Interviewer: What surface of the target does this nanobody cover?

Designer: A patch of strands, a helix and nearby loops on a response regulator receiver protein from Sphaerobacter, possibly just one domain of it. Every structure and outcome here is computed, not measured.

Interviewer: The target sequence is: MQYSHAMKDVAMQFVLLDPNPDSAAEVRYVLSEAGHDVALATTIDEACRAAVLTSPDAVLVSTTATQIDVRLLRDKLQQLNYTGPILRIEPGME

The starting nanobody, numbered sequentially rather than by an antibody scheme, is: DVQLQASGGGSVQAGGSLRLSCVASQNISTSNAMGWYRQVPGSQRERVALIISSLSLYAGSVEGRFTISRDNAKNSIYLQMNNLKPEDSAVYYCRADLDRAYWGQGTQVTVSS

Co-folded model of the target and the binder:
Amino acid sequence: MQYSHAMKDVAMQFVLLDPNPDSAAEVRYVLSEAGHDVALATTIDEACRAAVLTSPDAVLVSTTATQIDVRLLRDKLQQLNYTGPILRIEPGME
Amino acid sequence: DVQLQASGGGSVQAGGSLRLSCVASQNISTSNAMGWYRQVPGSQRERVALIISSLSLYAGSVEGRFTISRDNAKNSIYLQMNNLKPEDSAVYYCRADLDRAYWGQGTQVTVSS
Repeated sequence: MQYSHAMKDVAMQFVLLDPNPDSAAEVRYVLSEAGHDVALATTIDEACRAAVLTSPDAVLVSTTATQIDVRLLRDKLQQLNYTGPILRIEPGME
Repeated sequence: DVQLQASGGGSVQAGGSLRLSCVASQNISTSNAMGWYRQVPGSQRERVALIISSLSLYAGSVEGRFTISRDNAKNSIYLQMNNLKPEDSAVYYCRADLDRAYWGQGTQVTVSS
């Protein structure tokens, strides 16, 4: 009967921008097993829509997403009043 | 309530390395986010690195130079900072995200050119 009862966990909300479905599924699985929610996105526009809909605690960008213009992502999120962090996922630490 | 104590700051020349440590007063589940933030006087505190379960997440400005890690047996997280630059100079804070945010006291990192 004991899971995380003593330290009332706060579920965090993430938007994960990762065009690769296999790596996206793995990251989402790890975060979901830890009790967090993840909205998936494969493009900058999808990530921006997800950020508006879910008000995430962080927007995550997969390091395998080498074609993603993080500067453009930041600018668009800022235009949408997103002030949270944009974080890169370190490869090989999963 | 949880107490966090950060240590390991100091002065180094550019290109040098430092390792920061943060010890929690009790065990914190790996499902909770823990991390490192830094602040330069007059600016807002910025997120540097975050560790949740098996995932390590980094601000773009430190990616490839900094490594966050966790030792559950010691209730500790660490920040290995390599190839330090003057712009990394700041007060570094550790944080745990549980029922609310818990912050450690800062540790000063000064990188001289």

The first candidate puts arginine in place of both Ser31 in CDR1 and Leu98 in CDR3. What happens?

Designer: Ser31 rests on target Ala34 and has a backbone hydrogen bond to His36, while Leu98 grazes the target's Lys8 to Val10 loop. The pair is expected to enhance affinity greatly, and this becomes the working design. Arg31 keeps serine's contacts. Arg98 bonds backbone to backbone with target Val10, as binder Asp99 loses a similar bond to Lys8. CDR3 may sit better, though neither mutation is tested alone.

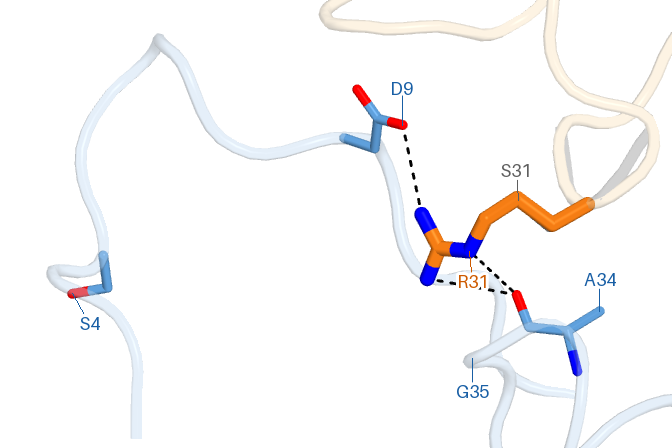
Arginine (orange) in place of Ser31 (gray), near target Asp9, Ala34 and Gly35 (blue). Here and below, any dashes link polar atoms that lie close in one sampled model; the discussion ignores those that don't recur across predictions.

Interviewer: What about methionine in place of Ser54 and Ser56 in CDR2, with arginine in place of Asp99?

Designer: Ser54 and Asp99 only brush the target, and Ser56 pairs its backbone with target Glu90. This candidate is expected to reduce affinity. Met54 gains contact with target Val30, Met93 and Glu94, Met56 keeps the pairing, and Arg99 stays peripheral, so the contacts don't explain the loss.

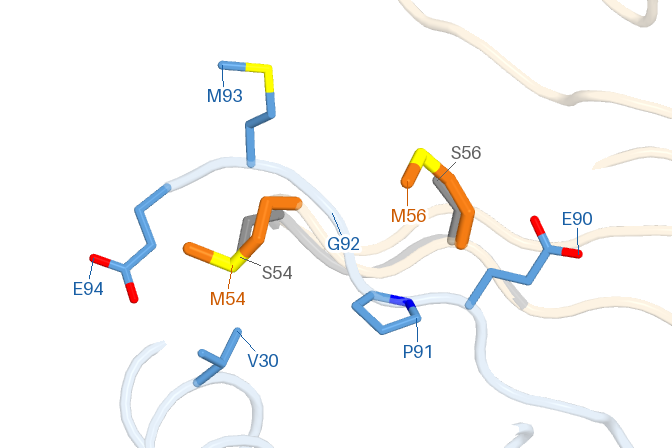
Methionine in place of Ser54 and Ser56, near target Val30, Glu90 and Met93.

Interviewer: And asparagine in place of Arg31, serine in place of Asp97 and leucine in place of Arg98?

Designer: The arginines bond to target His36 and Val10, while Asp97 has no consistent partner. Together these are expected to reduce affinity sharply. The nanobody can't be placed reliably, perhaps partly because Leu98 lacked the Val10 bond before.

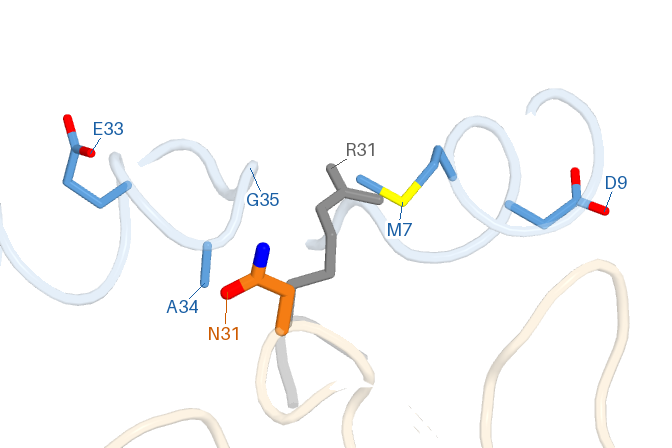
Asparagine in place of Arg31, near target Asp9, Glu33 and Ala34.

Interviewer: Suppose CDR2 has tyrosine in place of Leu57, phenylalanine in place of Tyr58 and leucine in place of Ala59?

Designer: Leu57 nestles against target Leu60, Leu87 and Ile89. Tyr58 hydrogen-bonds to target Glu90 and the backbone of Arg88, and Ala59 skims Leu87. The set is expected to reduce affinity greatly, and no dependable arrangement emerges. Adding a hydroxyl among hydrophobic residues while removing one beside Glu90 could contribute.

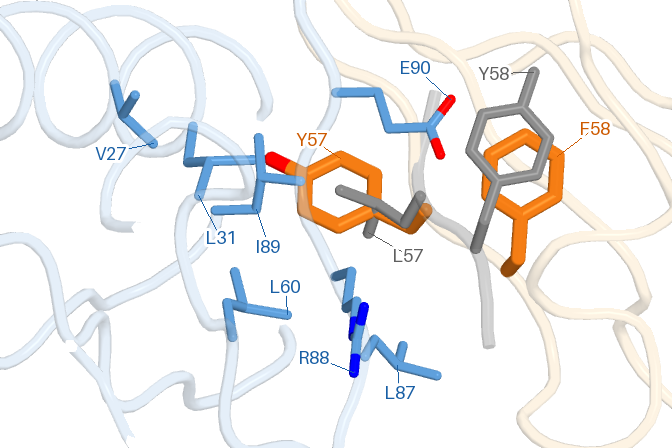
Tyrosine in place of Leu57 and phenylalanine in place of Tyr58, near target Leu60, Ile89 and Glu90.

Interviewer: What does aspartate in place of Leu50 do?

Designer: This CDR2 leucine only lightly touches target Leu87. The mutation is expected to reduce affinity severely, leaving the binding position uncertain. A charge is probably costly to bury beside that nonpolar surface.

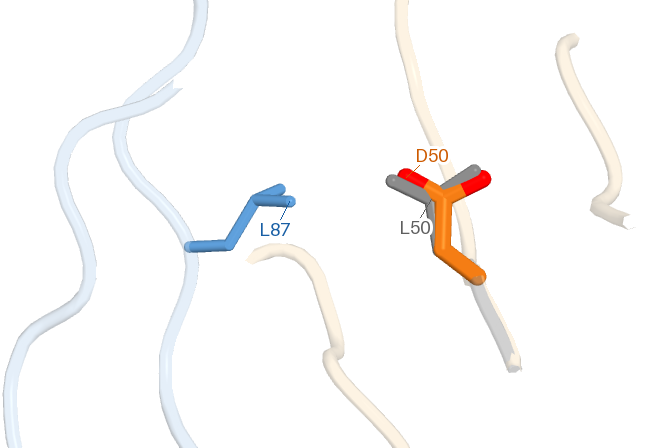
Aspartate in place of Leu50, overlaid on the working design's pose beside target Leu87.

Interviewer: How about isoleucine in place of Leu57 and serine in place of Arg98?

Designer: Leu57 meets the target's hydrophobic strand residues, and Arg98 holds its Val10. This pair is expected to reduce affinity greatly. With no trustworthy complex to inspect, either site could be responsible.

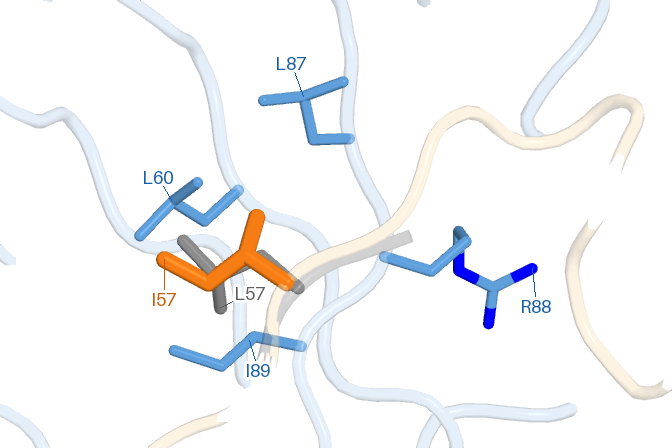
Isoleucine in place of Leu57, near target Leu60, Leu87 and Ile89.

Interviewer: And serine in place of Arg31, alanine in place of Ser53 and leucine in place of Arg98?

Designer: The arginines bond to target His36 and Val10, and Ser53 in CDR2 grazes Val30 and Ala34. The combination is expected to reduce affinity steeply. Ser31 and Ala53 keep the existing contacts, but Leu98 loses the Val10 bond, which points toward position 98 without isolating it.

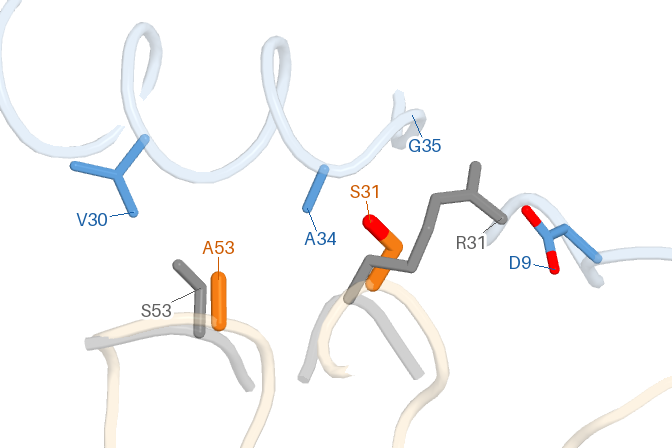
Serine in place of Arg31 and alanine in place of Ser53, near target Val30 and Ala34.

Interviewer: What about just aspartate in place of Ser53?

Designer: Ser53 lies at the edge of the target helix, by Val30 and Ala34. Aspartate is expected to reduce affinity greatly. It brushes only Val30, and a carboxylate there may shed water without gaining a partner.

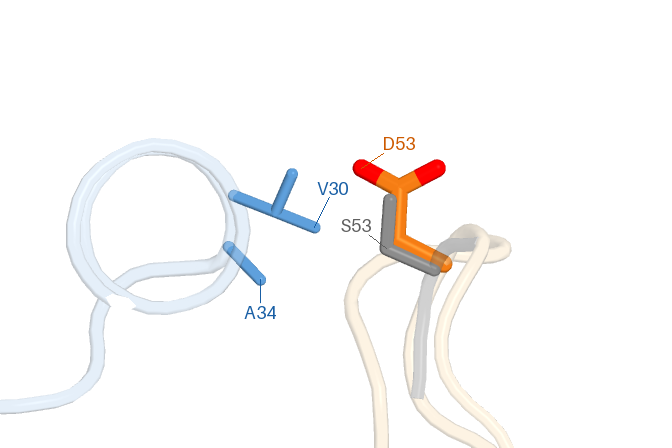
Aspartate in place of Ser53, near target Val30 and Ala34.

Interviewer: Valine in place of Ile52, with glycine in place of Asp99?

Designer: Ile52 in CDR2 presses on target Phe14 and Leu31, while Asp99 skims the Lys8 to Val10 loop. These are expected to reduce affinity sharply, with no clear docking. Valine may underfill the hydrophobic contact, or glycine may loosen CDR3.

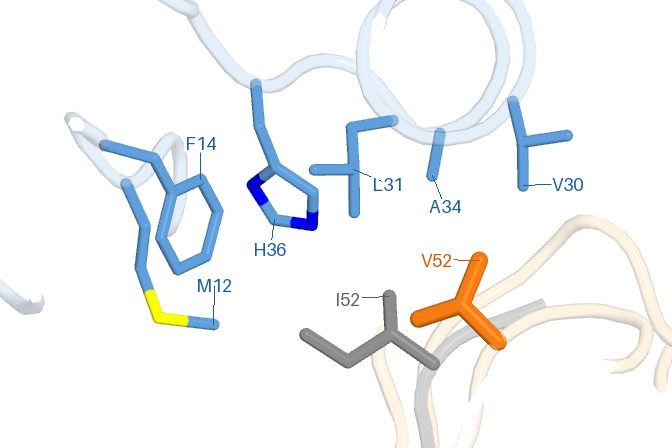
Valine in place of Ile52, near target Phe14, Leu31 and His36.

Interviewer: What follows from methionine in place of Leu55 and tryptophan in place of both Arg98 and Asp99?

Designer: Leu55 in CDR2 lies on target Val30 and Leu31, Arg98 bonds to Val10, and Asp99 is marginal. This candidate is expected to reduce affinity greatly. Its placement is unresolved, possibly because two bulky rings disturb CDR3.

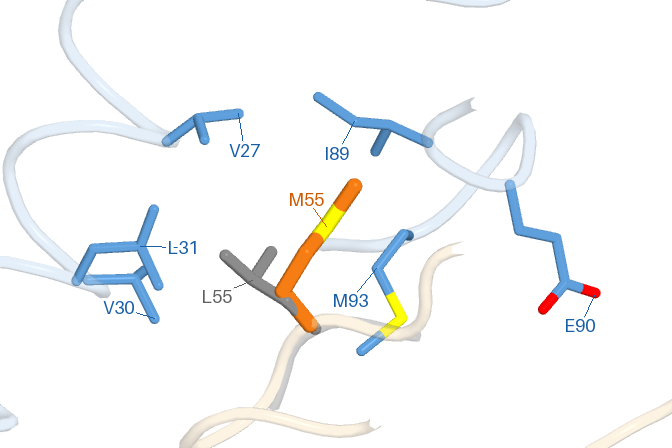
Methionine in place of Leu55, overlaid on the working design's pose near target Val30 and Leu31.

Interviewer: Consider isoleucine in place of Leu57, serine in place of Tyr58 and glutamine in place of Arg100.

Designer: Leu57 and Tyr58 line the target strand from Leu87 to Glu90, and Arg100 in CDR3 grazes Val10. The trio is expected to reduce affinity considerably. Ile57 and Gln100 keep the same neighbors. Ser58 retains the backbone bond to target Arg88 but loses Glu90, and binder Arg47 leaves target Pro85. The missing ring is a plausible cause.

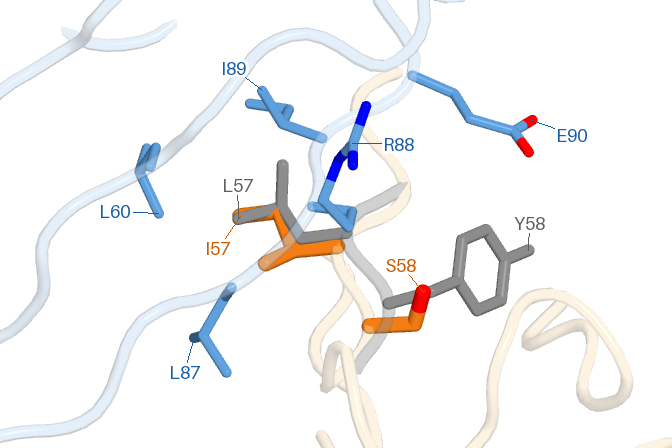
Isoleucine in place of Leu57 and serine in place of Tyr58, near target Leu87, Arg88 and Glu90.

Interviewer: And valine in place of Leu57, with methionine in place of Asp99?

Designer: Leu57 touches target Leu60, Leu87 and Ile89, whereas Asp99 hardly engages. The pair is expected to reduce affinity greatly, and the complex is poorly defined. Valine, like isoleucine, branches close to the backbone and may fit this patch badly, though neither is tested alone.

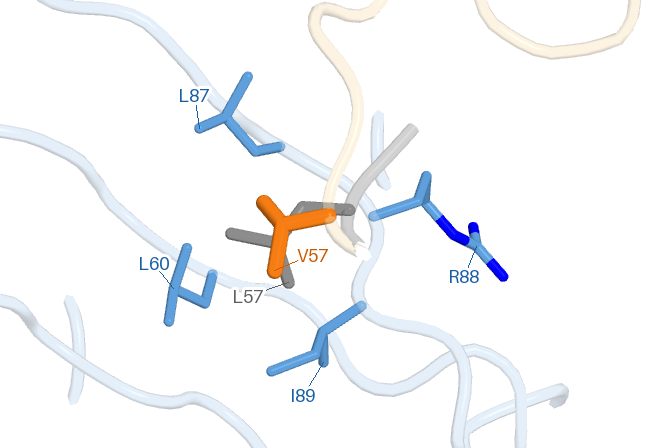
Valine in place of Leu57, near target Leu60, Leu87 and Ile89.

Interviewer: What about tryptophan in place of Ser56?

Designer: Ser56 pairs with target Glu90 through its backbone. Tryptophan is expected to reduce affinity. It keeps that bond and reaches target Gly92 and Met93, but binder Glu63 now sits close to Glu90. That repulsion may outweigh the added contact.

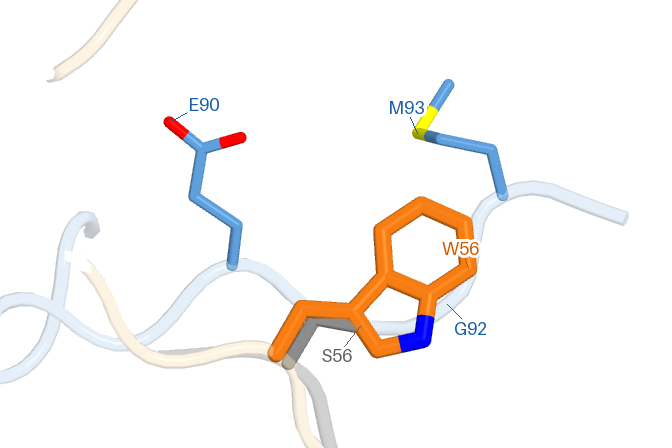
Tryptophan in place of Ser56, near target Glu90, Gly92 and Met93.

Interviewer: Glycine in place of Asn32?

Designer: Asn32 in CDR1 hydrogen-bonds to target Asp9. Removing its side chain is expected to reduce affinity. Gly32 has no lasting contact, and a new bond from framework Arg47 to the backbone of target Asp57 apparently doesn't compensate.

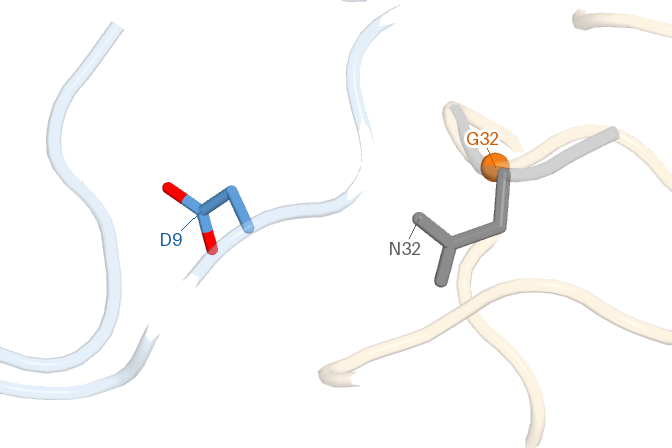
Glycine in place of Asn32, near target Asp9.

Interviewer: Tyrosine in place of Leu55?

Designer: Leu55 rests on Val30 and Leu31 of the target helix. Tyrosine is expected to enhance affinity, and it joins the working design. It keeps both contacts and adds target Val27 and Ile89, while binder Ile52 gains His36. The ring seems to bridge helix and strand.

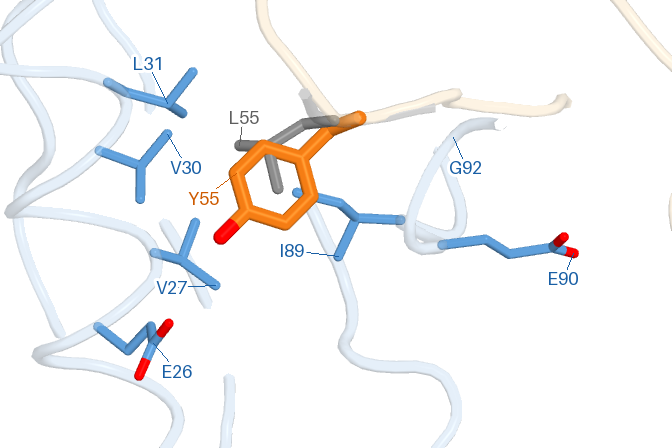
Tyrosine in place of Leu55, near target Val27, Val30, Leu31 and Ile89.

Interviewer: How about arginine in place of Met34, leucine in place of Ser56 and phenylalanine in place of Leu57?

Designer: Met34 in CDR1 has no regular target contact. Ser56 pairs with target Glu90, and Leu57 covers Leu60, Leu87 and Ile89. The set is expected to enhance affinity, so all three are carried forward. Arg34 stays unengaged, Leu56 adds target Gly92, and Phe57 extends to Leu31. Binder Tyr55 trades Leu31 for Pro91, and Leu50 meets target Met12. Fuller hydrophobic packing is a likely reason, but no single mutation can be credited.

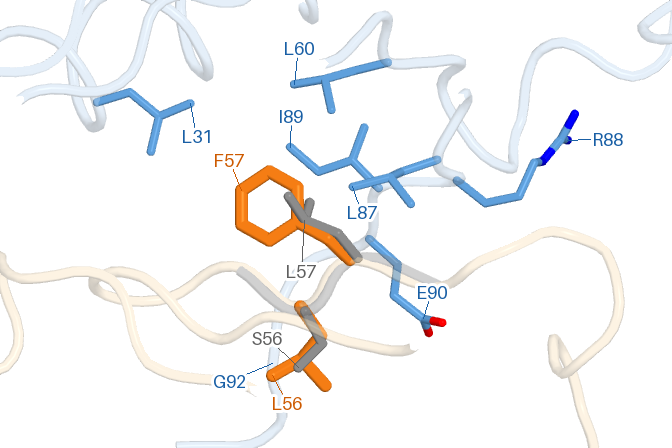
Leucine in place of Ser56 and phenylalanine in place of Leu57, near target Leu31, Ile89 and Gly92.

Interviewer: And asparagine in place of Arg31, with leucine in place of Tyr58?

Designer: Arg31 contacts target Ala34 and His36, while Tyr58 pairs with Arg88 and leans on Glu90. These mutations are expected to reduce affinity. Both new residues keep those contacts. Elsewhere, binder Arg47 loses target Asp57 and Tyr55 loses Pro91, but Leu50 gains Phe14 and Leu87, so the cause is unclear.

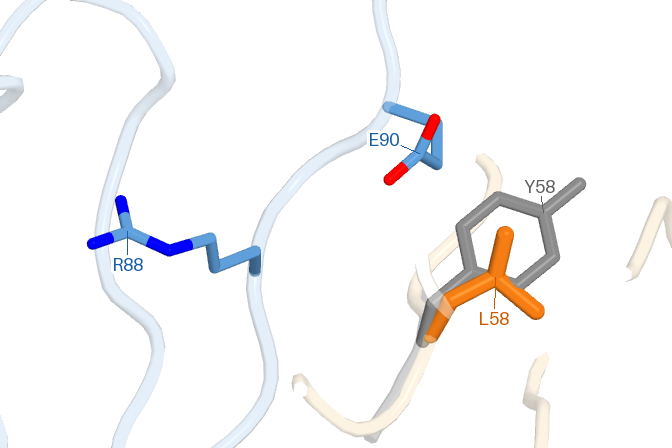
Leucine in place of Tyr58, near target Arg88 and Glu90.

Interviewer: What of glutamate in place of Asp97 and histidine in place of Arg98?

Designer: Asp97 now sits against target Val10, and Arg98 bonds to its backbone. The pair is expected to reduce affinity greatly. No reliable complex appears, suggesting that this stretch of CDR3 is sensitive to side-chain shape.

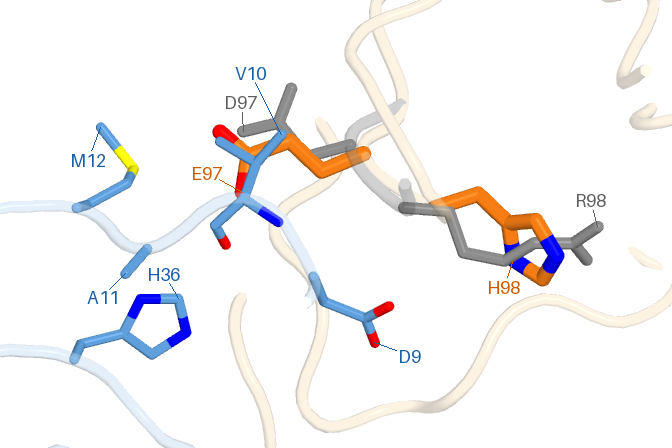
Glutamate in place of Asp97 and histidine in place of Arg98, overlaid on the working design's pose near target Asp9, Val10 and Met12.

Interviewer: Which design comes out best?

Designer: The one carrying Arg31, Arg34, Tyr55, Leu56, Phe57 and Arg98, which together are expected to enhance affinity greatly over the start. Its interface is confidently predicted, and its sequence is: DVQLQASGGGSVQAGGSLRLSCVASQNISTRNARGWYRQVPGSQRERVALIISSYLFYAGSVEGRFTISRDNAKNSIYLQMNNLKPEDSAVYYCRADRDRAYWGQGTQVTVSS

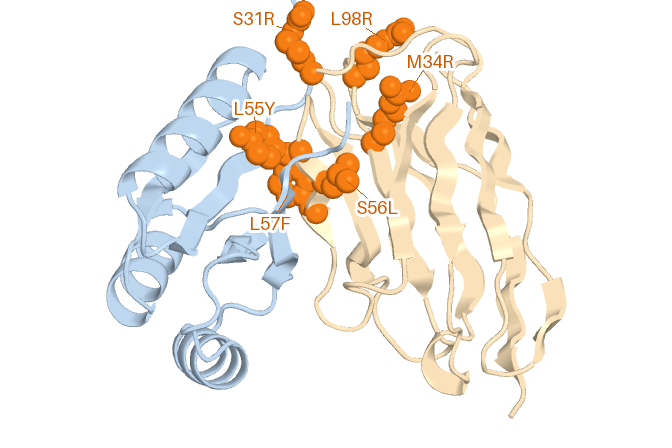
The final complex, with the target pale blue, the binder pale orange and the mutated side chains as orange spheres.

Interviewer: So what does this target want from a binder?

Designer: The predictions favor a CDR2 that pairs with the target's strand, binder positions 56 and 58 bonding to the backbones of Glu90 and Arg88. Hydrophobic side chains then cover the strands and helix: Leu50 on target Met12, Ile52 on Phe14 and Leu31, Tyr55 between Val27, Val30 and Ile89, and Phe57 over Leu31, Leu60, Leu87 and Ile89. Leucine is accepted at 56, and tyrosine seems preferred at 58.

Around that core, they favor binder Asn32 bonding to target Asp9, Arg31 by Ala34 and His36, and Asp97 and Arg98 against Val10. Framework Glu63 and Arg70 form salt bridges with target Arg88 and Glu94.

They disfavor aspartate at binder positions 50 and 53, glycine at 32 and tryptophan at 56. Replacing Arg98, shortening Ile52, or putting isoleucine, valine or tyrosine at 57 also looks unfavorable, though that evidence comes only from combined mutations.